Designing a nanobody against a group 1 truncated hemoglobin

The starting design is a nanobody that sits on a patch of helices and loops on its target, a group 1 truncated hemoglobin from Pseudomonadota. All structures and outcomes here are computed predictions, assessed at the interface, rather than measurements.

Target sequence: MTTLFEKIGGQASVNAAIDPFYRRVLGDPYVSRFFEGVDMVKQAEKQRTFLTMAFGGPHNYSGLDMRKGHKHLVHEMGLNGTHFDHILAHLRSTLAGLGVGEALIAEVVAVAESTRADVLDL

Starting nanobody: QVQLQESGGGLVQPGGSLRLSCAASGSIFSDSDMGWYRQDPGKGRELVALITTGGKLDYAGSVKGRFTISRDNAKNTVYLEMSSLKPEDTAVYYCNALDWKNKKFIKNFWGQGTQVTVSS

The two are predicted to dock like this:
């Protein structure tokens, strides 16, 4: 049985997605304010971990760490479900730009969607 | 302050071609990733094409093979060559500069937009 991670191209596909994903996010005025002044080299490492999990790869996903890392964004900066939806749309469009098929994109987005409650401190 | 000025939009028949231009003023062009986004009424802006300072390219899946982004750093100008245009390419097209400093995201700069309409 071939895993999602294997089907989508493994770690190489994760690595290929990081820069185009972030550039889409930073280009979205609705969400880019959450990243003003952020050291994007350090942020890219956090995103590599997240994308590896979303692609079905090996991970140490922690809902508590995810919740802790976003708590001030939610409670002080107004991060909400609409922002989360924008991020998922950028993930989807990034994968489409890399040539990933729609069925695999849907699987990745579903995994990323499962983190919504942790990201939004719900 | 950086200002971005788009030109080249218009009405074109399906299958036609257009070339969009975006001239940047100010000093940050060479340090910015440059891109084209588009927006339908009532929807968010979507990336169409992006070219980094190092020349790496990123295209929306829906325009791959039909659109080409390029930059002329000597003229502080980015272009979008659009061919095989379809009605679904109808949108306002925006030029964007992603300003970076020391690997930190600083801000976006946006143009005013230029309308592209593809209809018979």

Numbering is sequential along each chain, with no antibody scheme applied. The binder's Asp33 in CDR1 and Asp58 in CDR2 form salt bridges with target Arg23 and Arg24, respectively. In CDR3, Leu98, Trp100 and Phe105 gather around target Leu26, while the loop's backbone hydrogen-bonds to that of target Gly37 and Met40. Framework residues also touch the target. This is the first working design, the best so far, on which variants are built.

1. How is glycine in place of Leu98 expected to affect binding? It likely impairs it. The binder's Leu98 rests against target Arg23 and Leu26, and with glycine there the nanobody cannot be placed reliably. Losing the side chain probably leaves a gap in the hydrophobic packing and may loosen CDR3. Leucine stays.

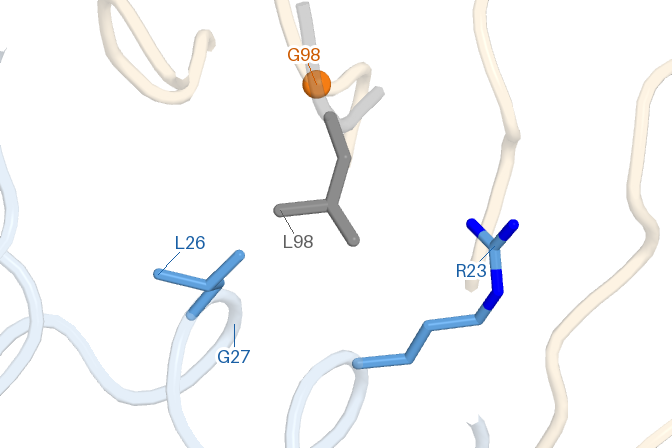
Glycine in place of Leu98 near target Arg23, Leu26 and Gly27, with the old side chain gray, the new residue orange and the target's residues blue. These views use one predicted model apiece and draw its polar contacts as dashes; only those that persist from model to model count as bonds in the text.

2. Is the variant with serine in place of Asp58 and glutamine in place of Lys103 predicted to bind more strongly? No, it appears to bind more weakly and is dropped. Its position on the target is uncertain. Neutral serine cannot reproduce the salt bridge to target Arg24, a plausible cost. Lys103 bonds to target Met40 through its backbone, as glutamine could, but it also leans on target Val41, so either replacement may contribute.

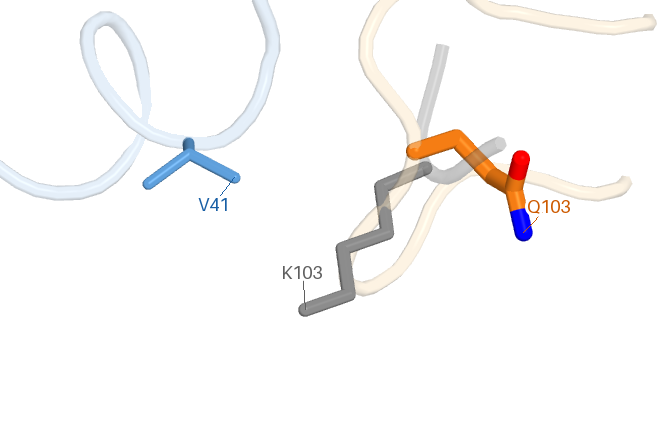
Glutamine in place of Lys103, beside target Val41.

3. Does the variant with phenylalanine in place of both Asp33 and Tyr59 retain less predicted affinity than the working design? Yes, it retains less and is set aside. No dependable complex emerges. Tyr59 only grazes target Arg24 and Gly97, whereas Asp33 pairs with target Arg23, so the missing charge is the likelier cause, though it is not tested alone.

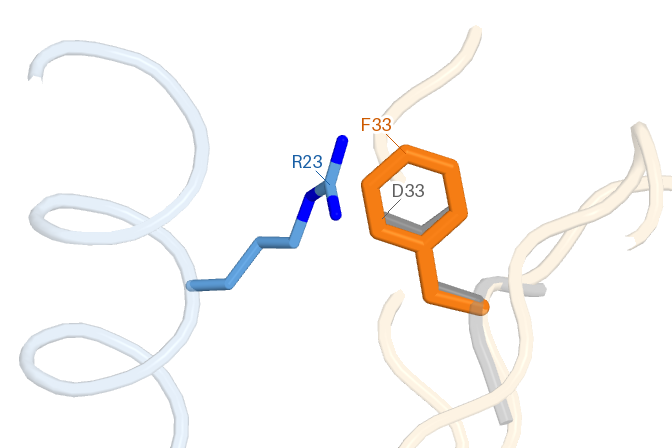
Phenylalanine in place of Asp33, beside target Arg23.

4. Is modelled binding worse or better with valine in place of Asp33 and tyrosine in place of Lys103? Worse, and neither is kept. The binding arrangement is unresolved. Valine is close to aspartate in size but offers target Arg23 no opposite charge, while tyrosine brings a bulky ring near target Val41. Either could be responsible.

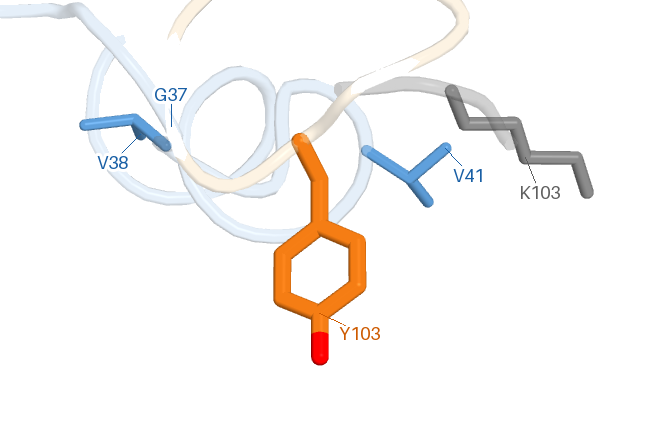
Tyrosine in place of Lys103, with the variant laid onto the earlier pose near target Gly37, Val38 and Val41.

5. What is the expected outcome of threonine in place of Leu98 and glutamate in place of Lys104? Binding is likely impaired, so the working design stands. The new contacts cannot be read reliably. Threonine offers less hydrophobic surface to target Arg23 and Leu26. Lys104 lies against target Gly37 and Val38, where a negative charge might be repelled by the target's neighbouring Asp39.

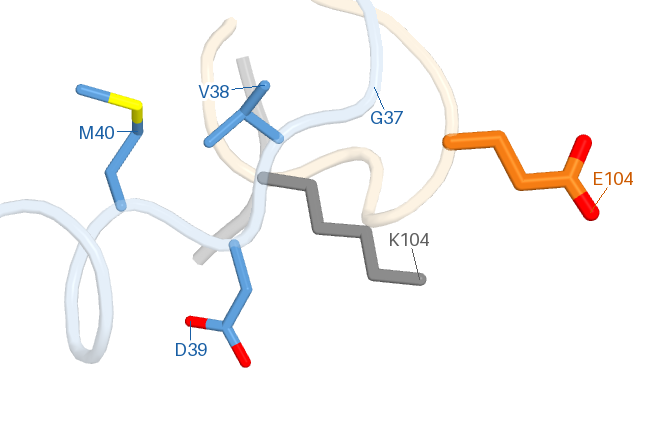
Glutamate in place of Lys104, with the variant laid onto the earlier pose near target Gly37, Val38, Asp39 and Met40.

6. Is the variant with glutamine in place of Leu50 and tyrosine in place of Phe105 predicted to bind more strongly? Yes, it appears to, and it becomes the working design. Gln50 keeps leucine's packing against target Arg23 and adds a hydrogen bond. Tyr105 rests only on target Gly37, giving up phenylalanine's broad contacts and backbone bond. Elsewhere, binder Tyr37 bonds to the backbone of target Arg23, and binder Arg45 and Trp100 reach target Pro29 and Asp19, while binder Thr52 loses its packing. A polar partner for the target arginine may help, but neither replacement can take sole credit.

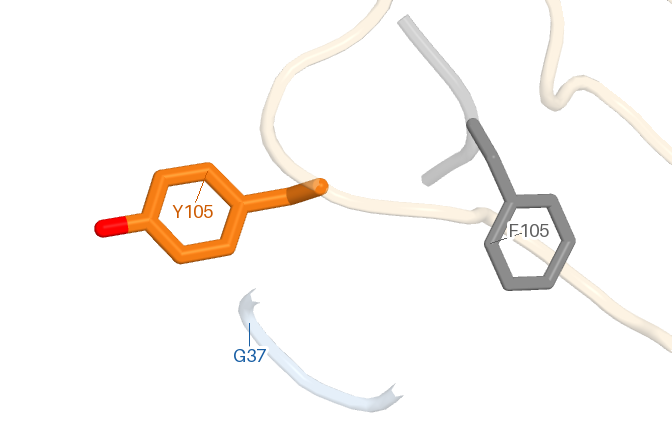
Tyrosine in place of Phe105 beside target Gly37, with the old binder laid onto the new pose.

7. Does the variant with tyrosine in place of Leu98 and leucine in place of Tyr105 retain less computed affinity? Yes, far less, and it is discarded. It finds no convincing seat on the target. A large ring at position 98 may crowd target Arg23 and Leu26, and leucine lacks the flat face that Tyr105 can offer target Gly37.

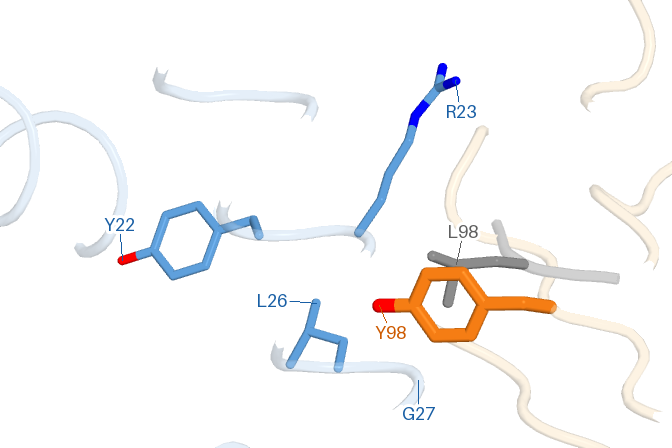
Tyrosine in place of Leu98, among target Tyr22, Arg23, Leu26 and Gly27.

8. Is predicted binding worse or better with phenylalanine in place of Asp58 and leucine in place of Tyr105? Far worse, so both are dropped. In the working design Asp58 now forms salt bridges with both target Arg23 and Arg24, which phenylalanine cannot do. The tyrosine against target Gly37 goes too, and with no trustworthy placement the two costs cannot be separated.

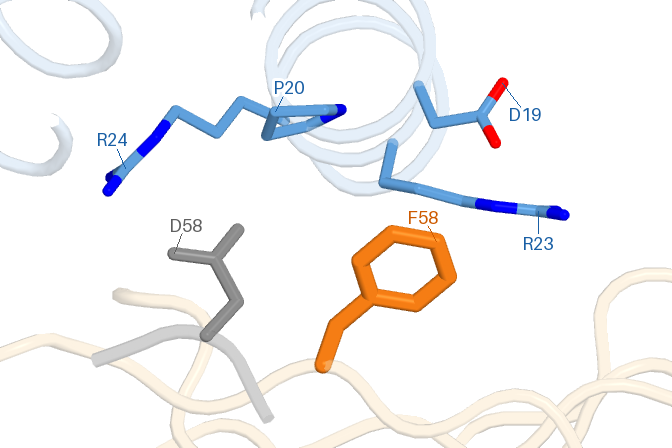
Phenylalanine in place of Asp58, near target Asp19, Pro20, Arg23 and Arg24.

9. How is binding expected to fare with tyrosine in place of Asp33 and glutamate in place of Thr52? It is likely much impaired, and neither is kept. Asp33 currently presses against target Arg23, which Thr52 only brushes. The variant's contacts are uncertain, but tyrosine may be too bulky here, and an acid at position 52 does not appear to compensate.

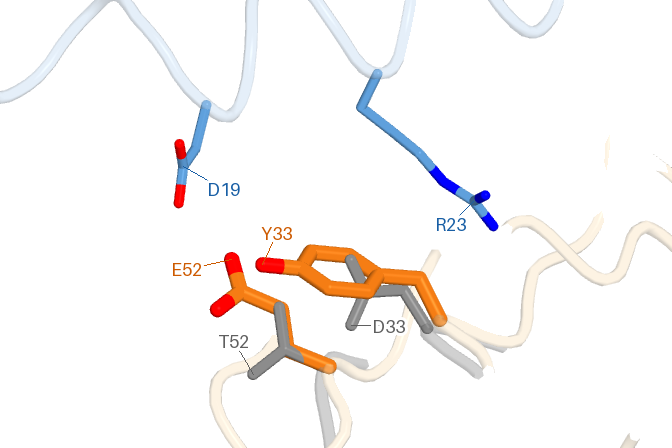
Tyrosine in place of Asp33 and glutamate in place of Thr52, near target Asp19 and Arg23.

10. Is the variant with glutamate in place of Asp58 and leucine in place of Tyr105 predicted to bind more strongly? No, it appears to bind far more weakly and is dropped. It cannot be positioned with confidence. Glutamate keeps the charge facing target Arg23 and Arg24, though its extra length may spoil the fit. Leu105 recurs in three large losses, which makes it suspect, but it never appears alone.

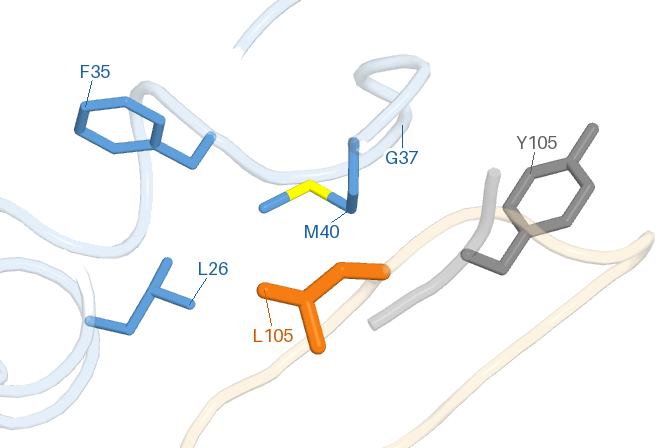
Leucine in place of Tyr105, near target Leu26, Phe35, Gly37 and Met40.

11. Does the variant with asparagine in place of Tyr59 and glutamine in place of Tyr105 retain less modelled affinity? Yes, it retains less, so both tyrosines stay. Asn59 skims target Arg24 and Gly97 much as before, but Gln105 loses touch with target Gly37. Binder Lys64 also loses its hydrogen bond to target Gly97, while binder Lys103 gains contact with target Val41. The result is consistent with a preference for a ring at position 105.

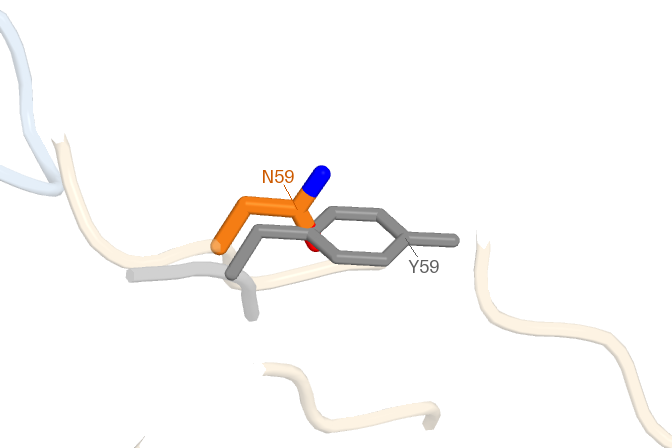
Asparagine in place of Tyr59, with no target residue close enough to be drawn.

12. Is computed binding worse or better with proline in place of Lys104 and phenylalanine in place of Ile106? Neither; it is about the same, and the working design stands. Position 104 touches the target only lightly either way. Phe106 keeps isoleucine's contacts with target Leu26 and Met40 and adds target Phe35 and Glu36, but binder Lys103 loses its backbone bond to Met40. The gain and loss may cancel.

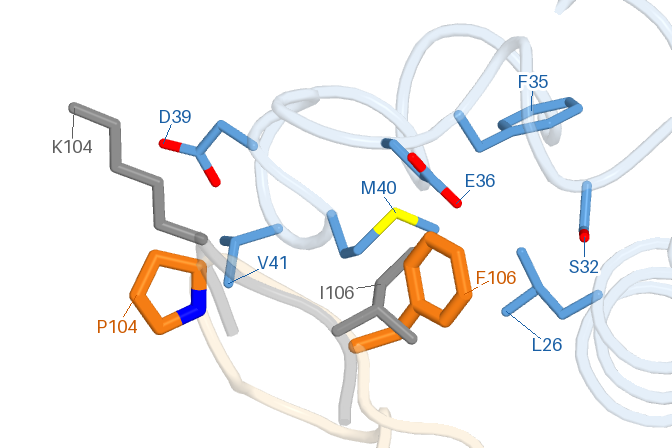
Proline in place of Lys104 and phenylalanine in place of Ile106, near target residues including Leu26, Phe35, Glu36 and Met40.

13. What is the expected outcome of tyrosine in place of Asp99? Binding is likely much improved, and this becomes the working design. Neither side chain holds a steady contact with the target, so direct contacts do not explain the gain. Binder Tyr105, Lys104 and Thr52 settle against target Leu26, Gly37 and Arg23, respectively, while framework residues Tyr37 and Arg45 lose contacts. The replacement may act by changing how CDR3 is shaped or seated.

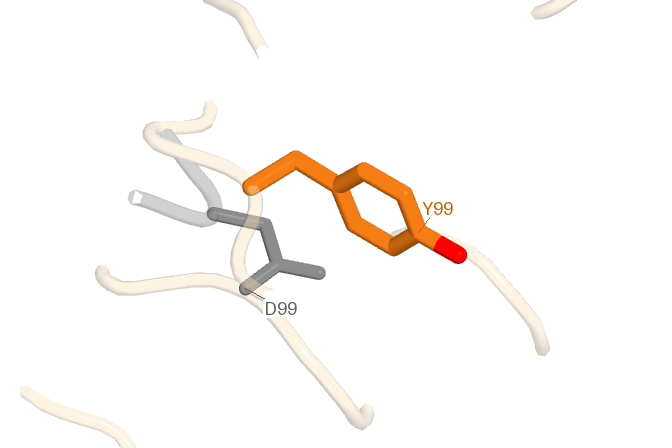
Tyrosine in place of Asp99, with the old binder laid onto the new pose and no target residue close enough to be drawn.

14. Is the variant with isoleucine in place of both Thr53 and Leu98 predicted to bind more strongly? Yes, it appears to, and both are carried forward. Ile98 meets target Arg23 and Leu26 just as leucine does, and position 53 has no lasting contact before or after. Binder Lys56 gains a salt bridge to target Asp19 and binder Asp58 reaches target Pro20, while binder Thr52 leaves target Arg23. A shift in CDR2 may underlie the gain, and either replacement could cause it.

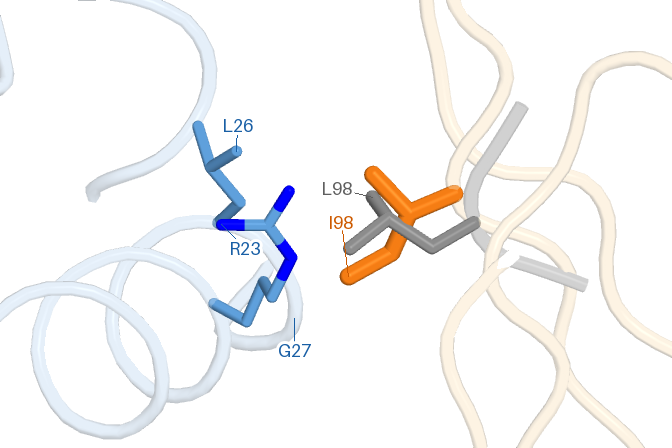
Isoleucine in place of Leu98, beside target Arg23, Leu26 and Gly27.

15. Does the variant with glutamate in place of Gly54 retain less predicted affinity? No, it retains about the same and is not adopted. Neither residue engages the target steadily, so the added charge probably has little to attract or repel.

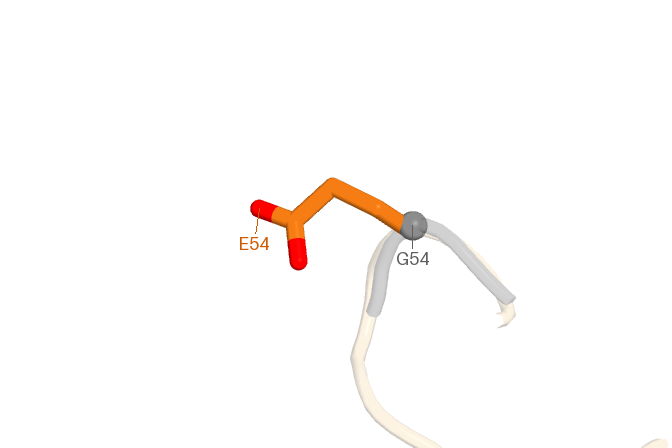
Glutamate in place of Gly54, with no target residue close enough to be drawn.

16. Is modelled binding worse or better with asparagine in place of Asp33 and leucine in place of Ile98? Far worse, and both are rejected. No reliable arrangement is found. Leucine fits against target Arg23 and Leu26 in earlier designs, although restoring it may undo some gain. Suspicion falls mainly on asparagine, which has nearly the shape of aspartate but lacks the charge for its salt bridge to target Arg23.

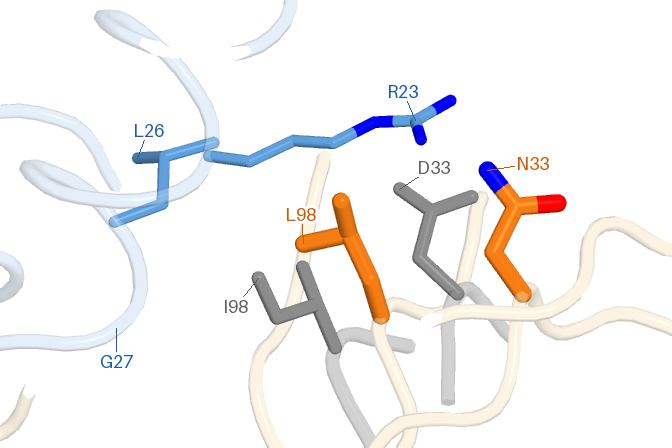
Asparagine in place of Asp33 and leucine in place of Ile98, near target Arg23, Leu26 and Gly27.

17. How is phenylalanine in place of Ile106, on its own, expected to affect binding? It likely impairs it greatly, so isoleucine stays. Ile106 now only grazes target Glu36, whereas the ring spreads over target Leu26, Ser32, Phe35 and Glu36. Binder Lys104 gains a salt bridge to target Asp39 and takes over the backbone bond to target Met40 from Lys103. However, binder Lys56 and Trp100 lose their hold on target Asp19 and Tyr22. Unlike in variant 12, Tyr105 already covers this patch, so a second ring may force an unfavourable rearrangement.

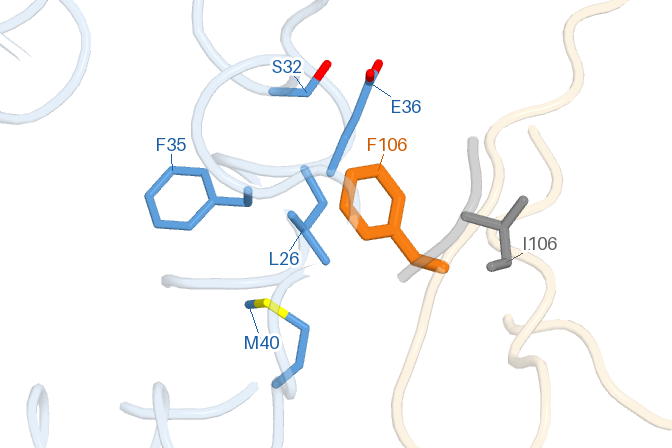
Phenylalanine in place of Ile106, near target Leu26, Ser32, Phe35, Glu36 and Met40.

18. Is the variant with arginine in place of Lys56 and glycine in place of Asp58 predicted to bind more strongly? No, it appears to bind far more weakly and is dropped. Arg56 preserves the salt bridge to target Asp19, but Gly58 loses both target Pro20 and Arg24, and binder Tyr59 loses its backbone hydrogen bond to that arginine. New contacts from binder Trp100 and Tyr105 to target Arg23 and Ser32 do not compensate. The missing aspartate is the likelier cause.

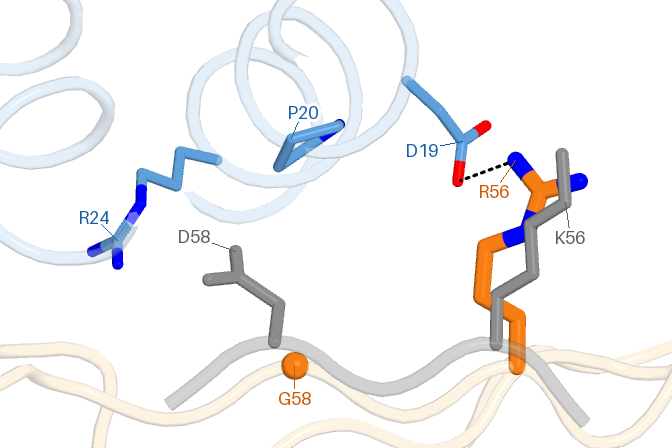
Arginine in place of Lys56 and glycine in place of Asp58, near target Asp19, Pro20 and Arg24.

The best design overall is variant 14, which carries Gln50, Ile53, Ile98, Tyr99 and Tyr105. It is predicted to bind far better than the starting design, with a confidently modelled interface.

Final nanobody: QVQLQESGGGLVQPGGSLRLSCAASGSIFSDSDMGWYRQDPGKGRELVAQITIGGKLDYAGSVKGRFTISRDNAKNTVYLEMSSLKPEDTAVYYCNAIYWKNKKYIKNFWGQGTQVTVSS

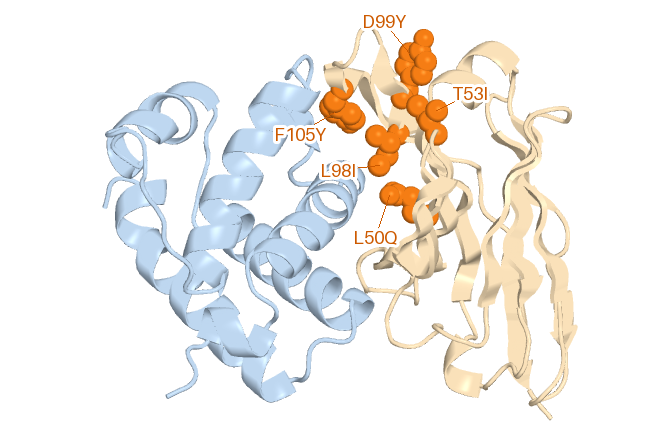
The whole final complex, with the target pale blue, the binder pale orange and the side chains that differ from the start as orange spheres.

Against this target, the predictions favor a binder that matches the charged helix, with Asp33 and Asp58 facing target Arg23 and Arg24, supported by Gln50 and by Lys56 opposite target Asp19. Around target Leu26 they favor a medium-sized aliphatic side chain at binder position 98 and an aromatic one at 105, alongside Trp100, which is never varied. Backbone bonds from binder positions 103 and 105 fasten CDR3 to the target at Gly37, Val38 and Met40. Tyrosine at 99 is strongly favored over aspartate, apparently through an indirect effect.

The predictions argue against replacing Asp33 or Asp58, putting a tiny, polar or bulky residue at 98, or removing the ring at 105, although most of that evidence comes from paired replacements. They also disfavor a second ring at 106 once Tyr105 lies against target Leu26, even though that ring adds contacts.